# Design review: a minibinder against bacterial aspartate ammonia-lyase

The binder covered a surface of bacterial aspartate ammonia-lyase made of loops, a stretch of strand and parts of several helices. Aromatic and aliphatic side chains lay there among arginines and lysines. All structures and binding effects described here were predicted by computation, and none was measured in a laboratory.

Target sequence: MRGRRHQTQWAGQFGVAHEMTRRGYLVAFTMGNAPNADLLCKSPKEQEFSLQVKSLRSKTYYLYQESLLDPNSDLYFVFVLVPEALLKPSEYFVLNSAQFQSIVKEENTMMKKAEKERGKPYAKFSPGISYRTLNRDEFRNAWHNLPS

Starting binder, 81 residues: GFLAAIERWLEAQFPGDELVVADRKQMIIDELRYAIEDAGAEEFGEMTRVAEQRLREIVPGMSEEDRQLLARAFAEYYLSQ

Modelled complex:
């Protein structure tokens, strides 16, 4: 049985590659052979960079591995919503590493404040970021957050 | 059933945070469904074990008792779909 997860992941990666290619980027797929990068890219001004793609079918919660929070990483991120309706376009939220670390820190700070107010810790979840947190004009279709 | 049970569990974890509860509820449903599909699980016992393992991975802070109860409830929910 071939899972829908793989189709969603590839639909997201192909969508990102399409959008970047039409904007003048060179894009190579890692095919899972690189630990934290789905795409290896070269900008129109010849800057090389790596990019991680996270894809969902619903406006919920993108899980990520904590290794993606490495402060020495020059990783870029595109979070994709791949809609069920075939005629509805995919949504793209584009972040550099500093932006990603900033919104993760923002979410963690909010959660710690809420824990203090209720007087006990929340149950631990795997790291993630909600669609709602990503859904900002700063990130939506923000291909300019990538190297130029 | 599962939908009520997971919502109640999440409400206890995130009191007053209706949007967080809704987002986490749907994320858990999606992840457990994917796990069962990826494993090719076709029987209740296998579905329960797969769901339990995925819950352990995505919600490590959930108690063993809650995890076992919710995994069984999910398998019943999945089979009713």
């Amino acid at each position: 049985m071939r899972g829908r997860r793989h189709q969603t992941q590839w639909a997201g990666q192909f969508g990102v590659a399409h959008e970047m290619t039409r904007r003048g980027y060179l894009v190579a797929f890692t095919m899972g052979n690189a630990p934290n990068a789905d795409l290896l890219c070269k900008s129109p001004k010849e800057q090389e960079f790596s990019l991680q793609v996270k894809s969902l079918r619903s406006k919920t919660y993108y899980l990520y591995q904590e290794s993606l929070l490495d402060p020495n990483s020059d990783l870029y991120f595109v979070f994709v919503l791949v809609p069920e309706a075939l005629l509805k376009p995919s949504e793209y939220f584009v972040l550099n590493s500093a932006q990603f670390q900033s919104i993760v820190k923002e979410e963690n700070t909010m959660m710690k404040k809420a824990e203090k107010e209720r007087g006990k810790p929340y149950a631990k979840f795997s790291p993630g970021i909600s669609y709602r947190t990503l859904n900002r004009d700063e990130f939506r279709n923000a291909w300019h957050n990538l190297p130029s | 059933g599962f939908l009520a049970a997971i919502e109640r569990w999440l409400e206890a974890q995130f009191p007053g945070d209706e949007l967080v509860v809704a987002d986490r509820k749907q994320m858990i449903i999606d992840e457990l469904r994917y796990a069962i599909e990826d494993a090719g699980a076709e029987e209740f016992g296998e579905m329960t074990r797969v769901a339990e393992q995925r819950l352990r991975e995505i919600v490590p802070g959930m108690s063993e008792e809650d995890r076992q109860l919710l995994a069984r409830a999910f398998a019943e929910y999945y089979l009713s779909q």

The binder's first helix and the loop after it lay against target Arg118, Ala123 and Phe125. Its second helix ran from target Arg132 past Tyr61 to Arg5, while its third helix and the following loop met target Lys124 through Ser126.

Each candidate was made from the reference, meaning the best design up to that point, and compared with it. Edited residues always belong to the binder, and their contact partners to the target.

## 1. Gln26→Met/Glu31→Ala

In the second helix, Gln26 rested on target Thr60, while Glu31 formed a salt bridge with Arg5 and touched Leu63. Scoring these edits suggested far poorer binding. No reliable complex emerged, so loss of the salt bridge was only a plausible cause. The starting design remained the reference.

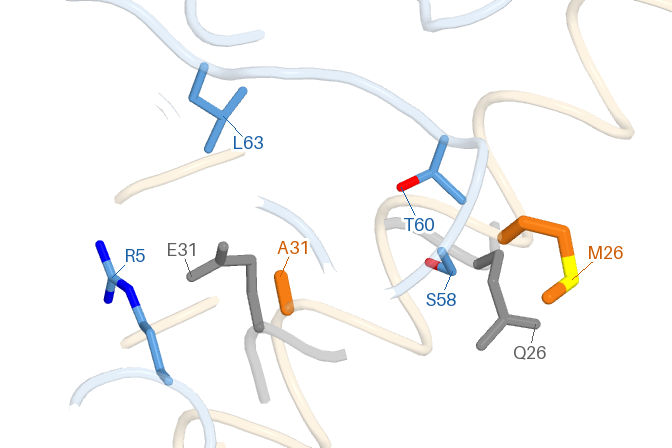
Gln26→Met/Glu31→Ala near target Arg5, Ser58, Thr60 and Leu63, with old side chains in gray, new ones in orange and target residues in blue. Each close-up shows one of several predicted models, with close polar atoms joined by dashes; the text follows the consensus of the predictions, so the two can differ.

## 2. Phe14→Ile/Val59→Trp

Both of these loop residues touched target Phe125, and Phe14 also reached Met111 and Tyr122. Predicted affinity after the edits was reduced, and they were dropped. The binder could not be placed with confidence. Shrinking one side chain and enlarging the other may have spoiled the fit around target Phe125.

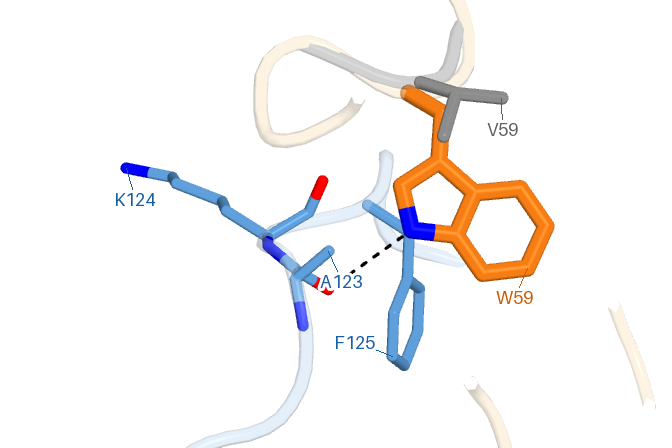
Val59→Trp beside target Ala123, Lys124 and Phe125.

## 3. Glu31→Leu/Pro60→Lys

Glu31 paired with target Arg5, and Pro60, in the loop after the third helix, lay against Lys124 and Phe125. The edits made predicted binding much weaker and were not kept. The binding arrangement was uncertain, but removing an acid and adding a base probably suited this positively charged surface poorly.

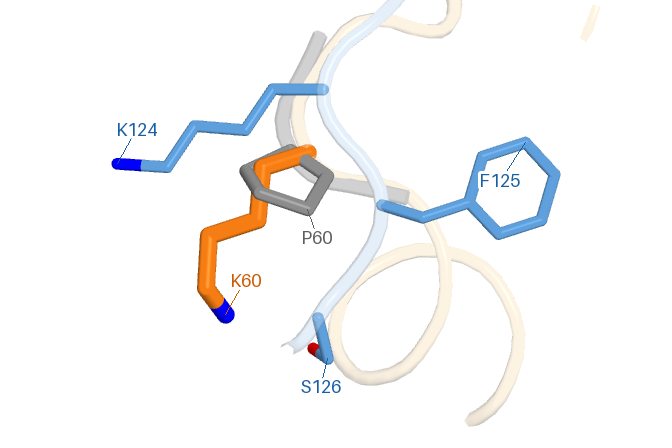
Pro60→Lys beside target Lys124, Phe125 and Ser126.

## 4. Pro15→Ala/Arg54→Ala

Loop residue Pro15 leaned on target Arg118, and Arg54 in the third helix sat near the similarly charged target Arg5. With these edits, computed affinity roughly held, and the reference stood.

Ala15 only grazed Arg118, Ala54 had no lasting partner, and binder Leu19 lost its backbone hydrogen bond to target Arg132. Either both positions mattered little, or relief of repulsion offset the lost contacts.

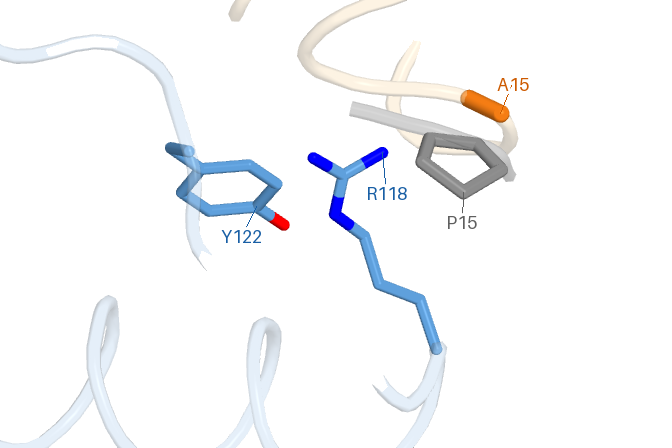
Pro15→Ala beside target Arg118 and Tyr122.

## 5. Arg24→Met/Ile28→Glu

In the second helix, Arg24 hydrogen-bonded to target Tyr61 and lay against both Tyr61 and Phe125, while Ile28 brushed Phe125. The predicted consequence was worse binding, and the pair was set aside.

Met24 kept both ring contacts without the hydrogen bond, and Glu28 still only skimmed Phe125. Binder Met27 lost its contacts with both rings. The missing bond, or a charge beside a hydrophobic patch, could have been responsible.

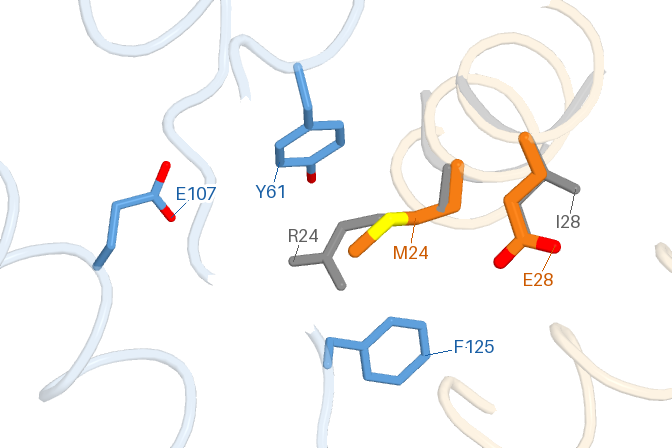
Arg24→Met/Ile28→Glu with target Tyr61, Glu107 and Phe125.

## 6. Glu31→Ile/Tyr34→Phe

Glu31 bridged to target Arg5, and Tyr34, one helical turn along, rested on Arg4 and Arg5. The edits seemed to leave modelled affinity far lower and were discarded. There was no dependable structure to inspect. Three different replacements of Glu31 had now accompanied large losses, which pointed to its charge, although each came with another edit.

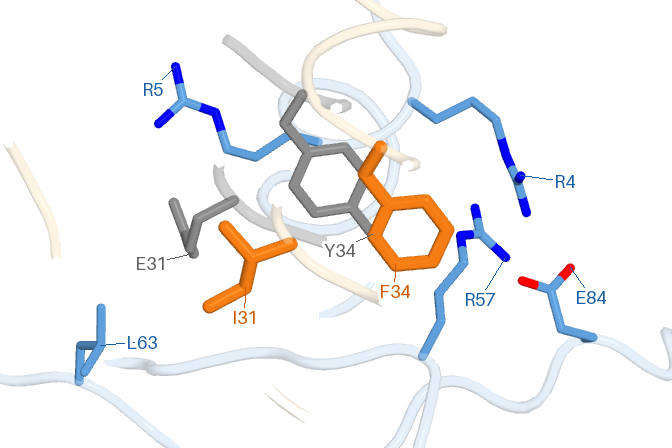
Glu31→Ile/Tyr34→Phe among target Arg4, Arg5, Arg57, Leu63 and Glu84.

## 7. Val20→Ile/Asp23→Glu

Early in the second helix, Val20 scarcely reached target Arg132, with which Asp23 formed a salt bridge. Scoring the pair suggested better binding, and this candidate became the reference.

Ile20 reached target Met111, while Glu23 kept the bridge and settled against Thr60 and Arg132. The added packing from these larger side chains may have outweighed two lost hydrogen bonds, from binder Gln13 to target Ala123 and from binder Leu19 to target Arg132.

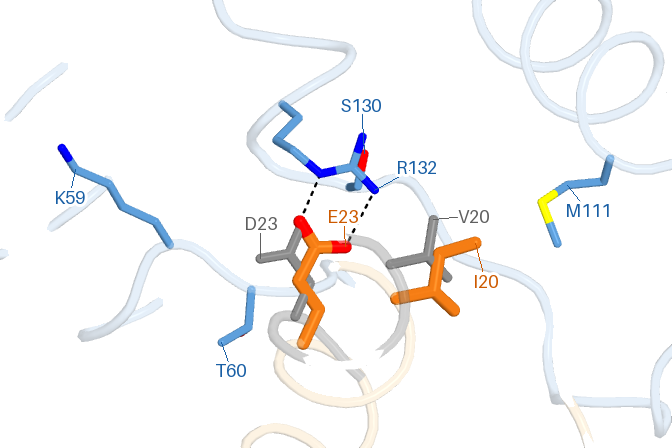
Val20→Ile/Asp23→Glu with target Thr60, Met111 and Arg132.

## 8. Ile28→Met/Pro60→Glu

Ile28 made marginal contact with target Phe125, and Pro60 lay against Lys124 and Phe125. Expected affinity after the edits was reduced, so neither was retained.

Met28 packed against Phe125. Glu60 stayed on Lys124 and added a backbone hydrogen bond to it, but left the Phe125 ring. Binder Glu23 and Met27 also lost some packing. The rigid proline may have shaped the loop in a way the new contacts could not replace.

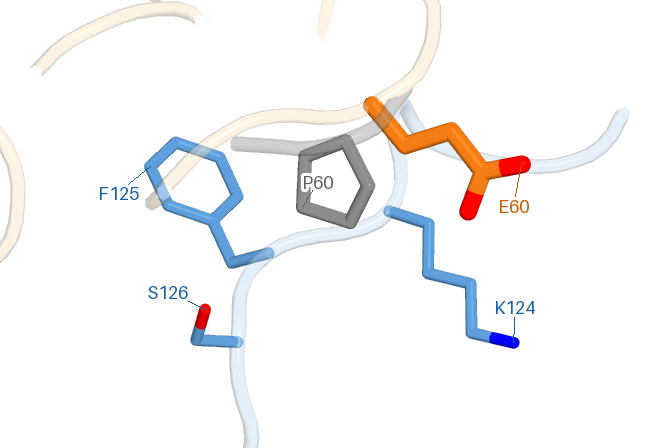
Pro60→Glu beside target Lys124, Phe125 and Ser126.

## 9. Glu23→Ala/Asp38→Ile

Toward opposite ends of the second helix, Glu23 formed a salt bridge with target Arg132 and Asp38 another with Arg5. The edits made computed binding weaker and were dropped.

Ala23 touched target Tyr61, Ile38 found no stable partner, and binder Ile20 and Met27 lost contact with Met111 and Tyr61, respectively. Removing both bridges was the likely cost, though their shares could not be separated.

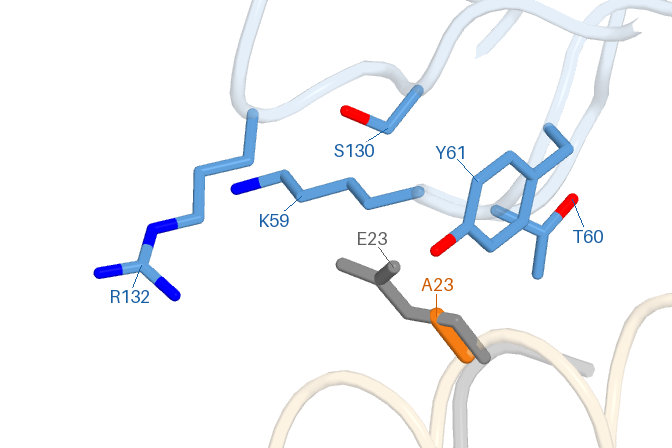
Glu23→Ala with target Thr60, Tyr61 and Arg132.

## 10. Gln13→Glu/Glu37→Phe

Gln13, ending the first helix, touched target Ala123 and hydrogen-bonded through its backbone to Arg118. Glu37 in the second helix grazed target Met1 and Arg4. Following these edits, predicted affinity held about level, and the reference was unchanged.

Glu13 added a salt bridge to Arg118 and a hydrogen bond to the Ala123 backbone, while Phe37 rested on Arg4. The contacts did not explain why no gain followed.

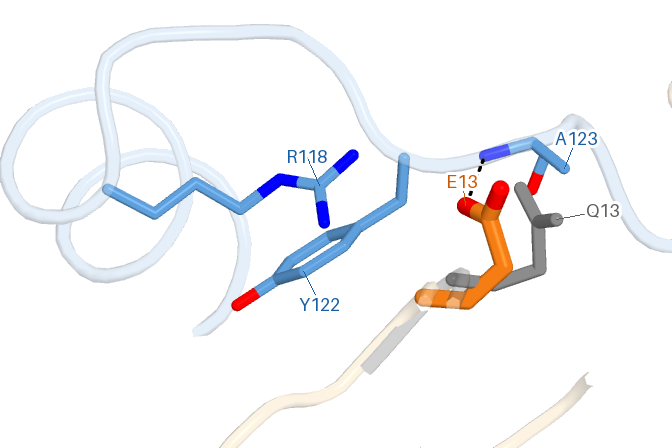
Gln13→Glu beside target Arg118, Tyr122 and Ala123.

## 11. Tyr34→Asp/Arg56→Ala

Tyr34 lay against target Arg4 and Arg5, whereas Arg56 in the third helix had no persistent target contact. The modelled consequence was improved binding, and both edits entered the reference.

Asp34 stayed against Arg5 and formed a salt bridge with it, while Ala56 remained unengaged. Binder Asp30 and Glu37 gained hydrogen bonds to target Ser58 and the Arg4 backbone, respectively. Binder Ile58 reached Leu63, though Glu23 left Thr60. The new bridge was an appealing explanation, but both edits made the binder more negative, and either could have helped against a basic surface.

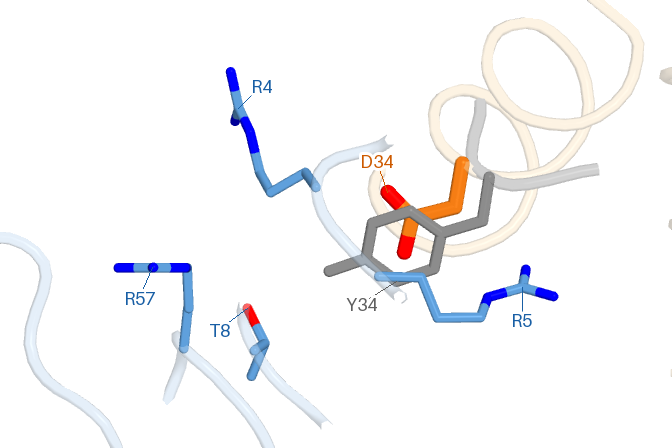
Tyr34→Asp among target Arg4, Arg5, Thr8 and Arg57.

## 12. Glu23→Asp/Asp38→Glu

Glu23 paired with target Arg132 and Asp38 with Arg5. Exchanging the lengths of these acids appeared to leave predicted affinity lower, and the candidate was set aside.

Both bridges survived. Asp23 traded packing on Arg132 for Tyr61, Glu38 lay against Arg5, and binder Ile58 lost Leu63. With charge conserved, geometry was the likelier cause.

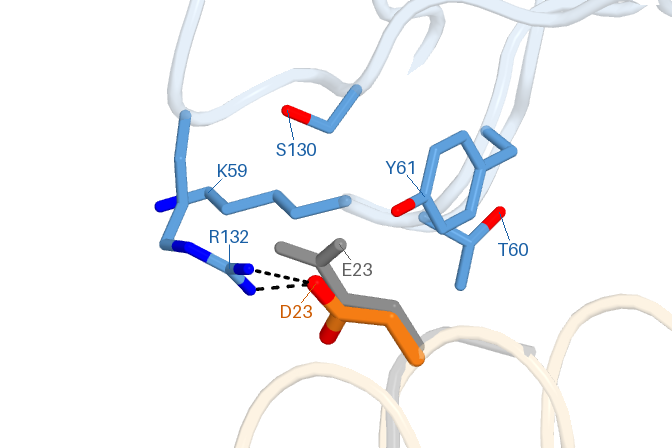
Glu23→Asp with target Thr60, Tyr61 and Arg132.

## 13. Glu31→Gln/Ile58→Lys

Both residues touched target Leu63. Glu31 also bridged to Arg5, and Ile58, ending the third helix, shared a backbone hydrogen bond with Ser126. Scoring the edits suggested far poorer binding, so the reference stood.

Gln31 and Lys58 preserved those contacts except for the salt bridge. Because glutamine resembles glutamate in shape, this again implicated the charge at position 31, although a lysine beside target Leu63 may also have been costly.

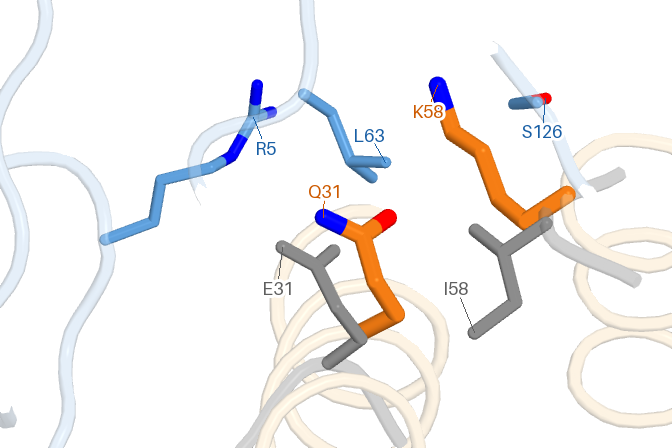
Glu31→Gln/Ile58→Lys with target Arg5, Leu63 and Ser126.

## 14. Glu23→Asp/Leu32→Ala

Glu23 lay against target Arg132 in a salt bridge, while Leu32 in the same helix had no regular target partner. As a result of the edits, computed affinity increased, and this candidate became the reference.

Asp23 kept the bridge and touched Tyr61, and Ala32 stayed out of contact. Binder Ile20, Glu57 and Ile58 lost their respective contacts with target Met111, Ser126 and Leu63, so the interface did not explain the gain. Candidate 12 had put Asp23 into the same reference, suggesting that the accompanying edits made the difference. Ala32 may have altered how the binder's helices packed.

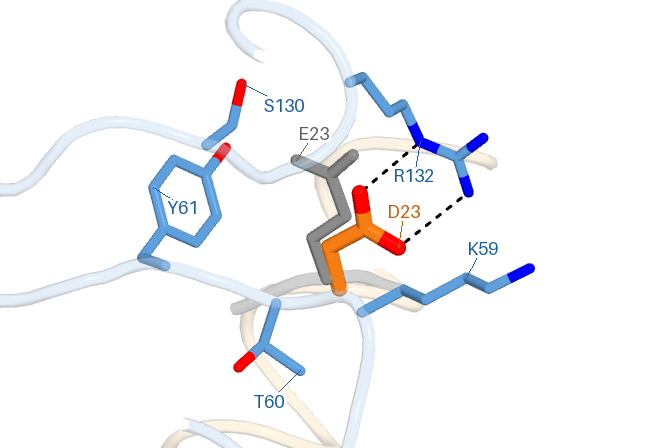
Glu23→Asp among target Lys59, Thr60, Tyr61, Ser130 and Arg132.

## 15. Leu19→Asp/Arg54→Ala

Leu19, early in the second helix, rested on target Arg132, and Arg54 still sat near target Arg5. Predicted affinity after the edits was essentially unchanged, and neither was carried forward.

Asp19 added a salt bridge to Arg132, and Ala54 made no lasting contact. The bridge may have been redundant, since binder Asp23 already paired with that arginine.

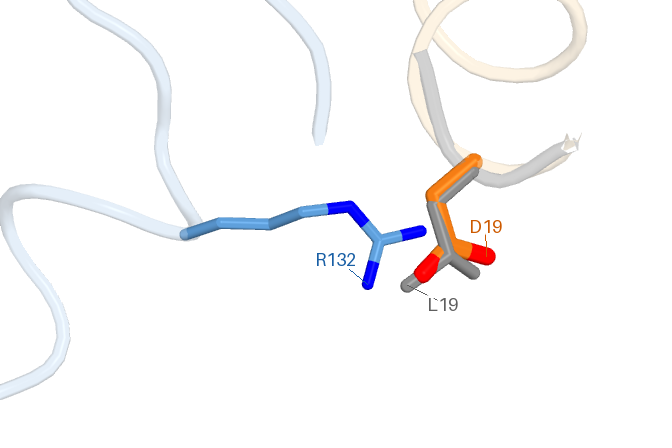
Leu19→Asp beside target Arg132.

## 16. Ile28→Trp/Ile58→Gln

Ile28 brushed target Phe125, and Ile58 shared its backbone hydrogen bond with Ser126. The edits made modelled binding much weaker and were discarded.

Gln58 kept that bond, but Trp28 found no steady partner. Binder Gln13, Met27 and Glu31 lost packing on target Ala123, Phe125 and Leu63, respectively, although hydrogen bonds were gained elsewhere. A bulky ring and a polar amide in place of two isoleucines may have distorted the binding face.

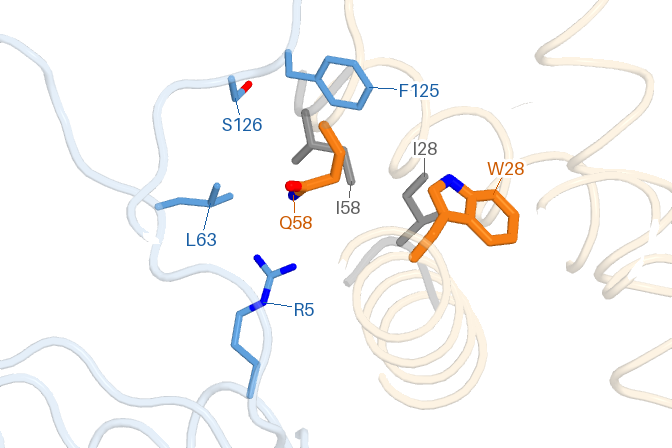
Ile28→Trp/Ile58→Gln with target Arg5, Leu63, Phe125 and Ser126.

## 17. Leu10→Asp/Asp38→Glu

Leu10 in the first helix lightly touched target Phe125, and Asp38 bridged to Arg5. As a result of these edits, expected affinity decreased sharply, and the reference was retained.

Asp10 made no stable contact, while Glu38 kept the bridge and lay against Arg5. Other contacts shifted, with binder Asp23 leaving Tyr61 and Ile28 reaching Phe125. Placing a charge among hydrophobic residues was a plausible cause, but Glu38 had now appeared in two poorer candidates and could have contributed.

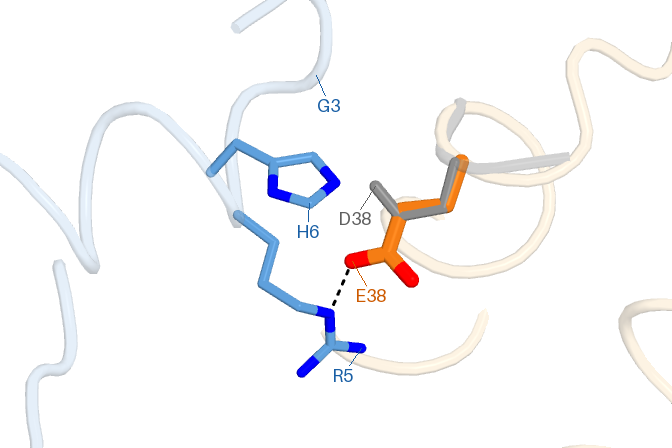
Asp38→Glu beside target Gly3, Arg5 and His6.

## The best design

Candidate 14 was the best overall, with far better predicted binding than the start and a confidently modelled interface. It carried Val20→Ile/Leu32→Ala/Tyr34→Asp/Arg56→Ala, position 23 having returned to aspartate.

Final binder: GFLAAIERWLEAQFPGDELIVADRKQMIIDEARDAIEDAGAEEFGEMTRVAEQRLAEIVPGMSEEDRQLLARAFAEYYLSQ

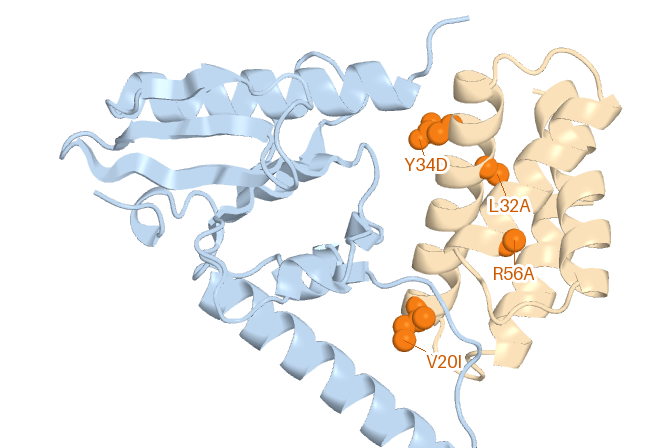
The whole final complex, with the target in pale blue, the binder in pale orange and side chains that differ from the start as orange spheres.

## What this target wants from a binder

The predictions favored acids along the binder's second helix: Glu31, Asp34 and Asp38 around target Arg5, with Asp34 also reaching Arg57, and either aspartate or glutamate at position 23 facing target Arg132. Because edits always came in pairs, each residue's role remained an inference. The case was strongest for Glu31, whose every replacement accompanied a large predicted loss.

They also favored keeping the binder's hydrophobic cradle around target Phe125, formed by Trp9, Phe14, Met27, Val59 and Pro60, with Arg24 lying against both Phe125 and Tyr61. Beside it, the backbones of binder Ile58 and Gly61 hydrogen-bonded to target Ser126 and Lys124.

The predictions argued against neutralizing the bridging acids, lengthening Asp38, introducing polar or charged side chains at binder positions 10, 28, 58 and 60, or placing tryptophan at 28 or 59. Extra salt bridges from positions 13 and 19, and removal of Arg54, brought no evident benefit in the pairs tried.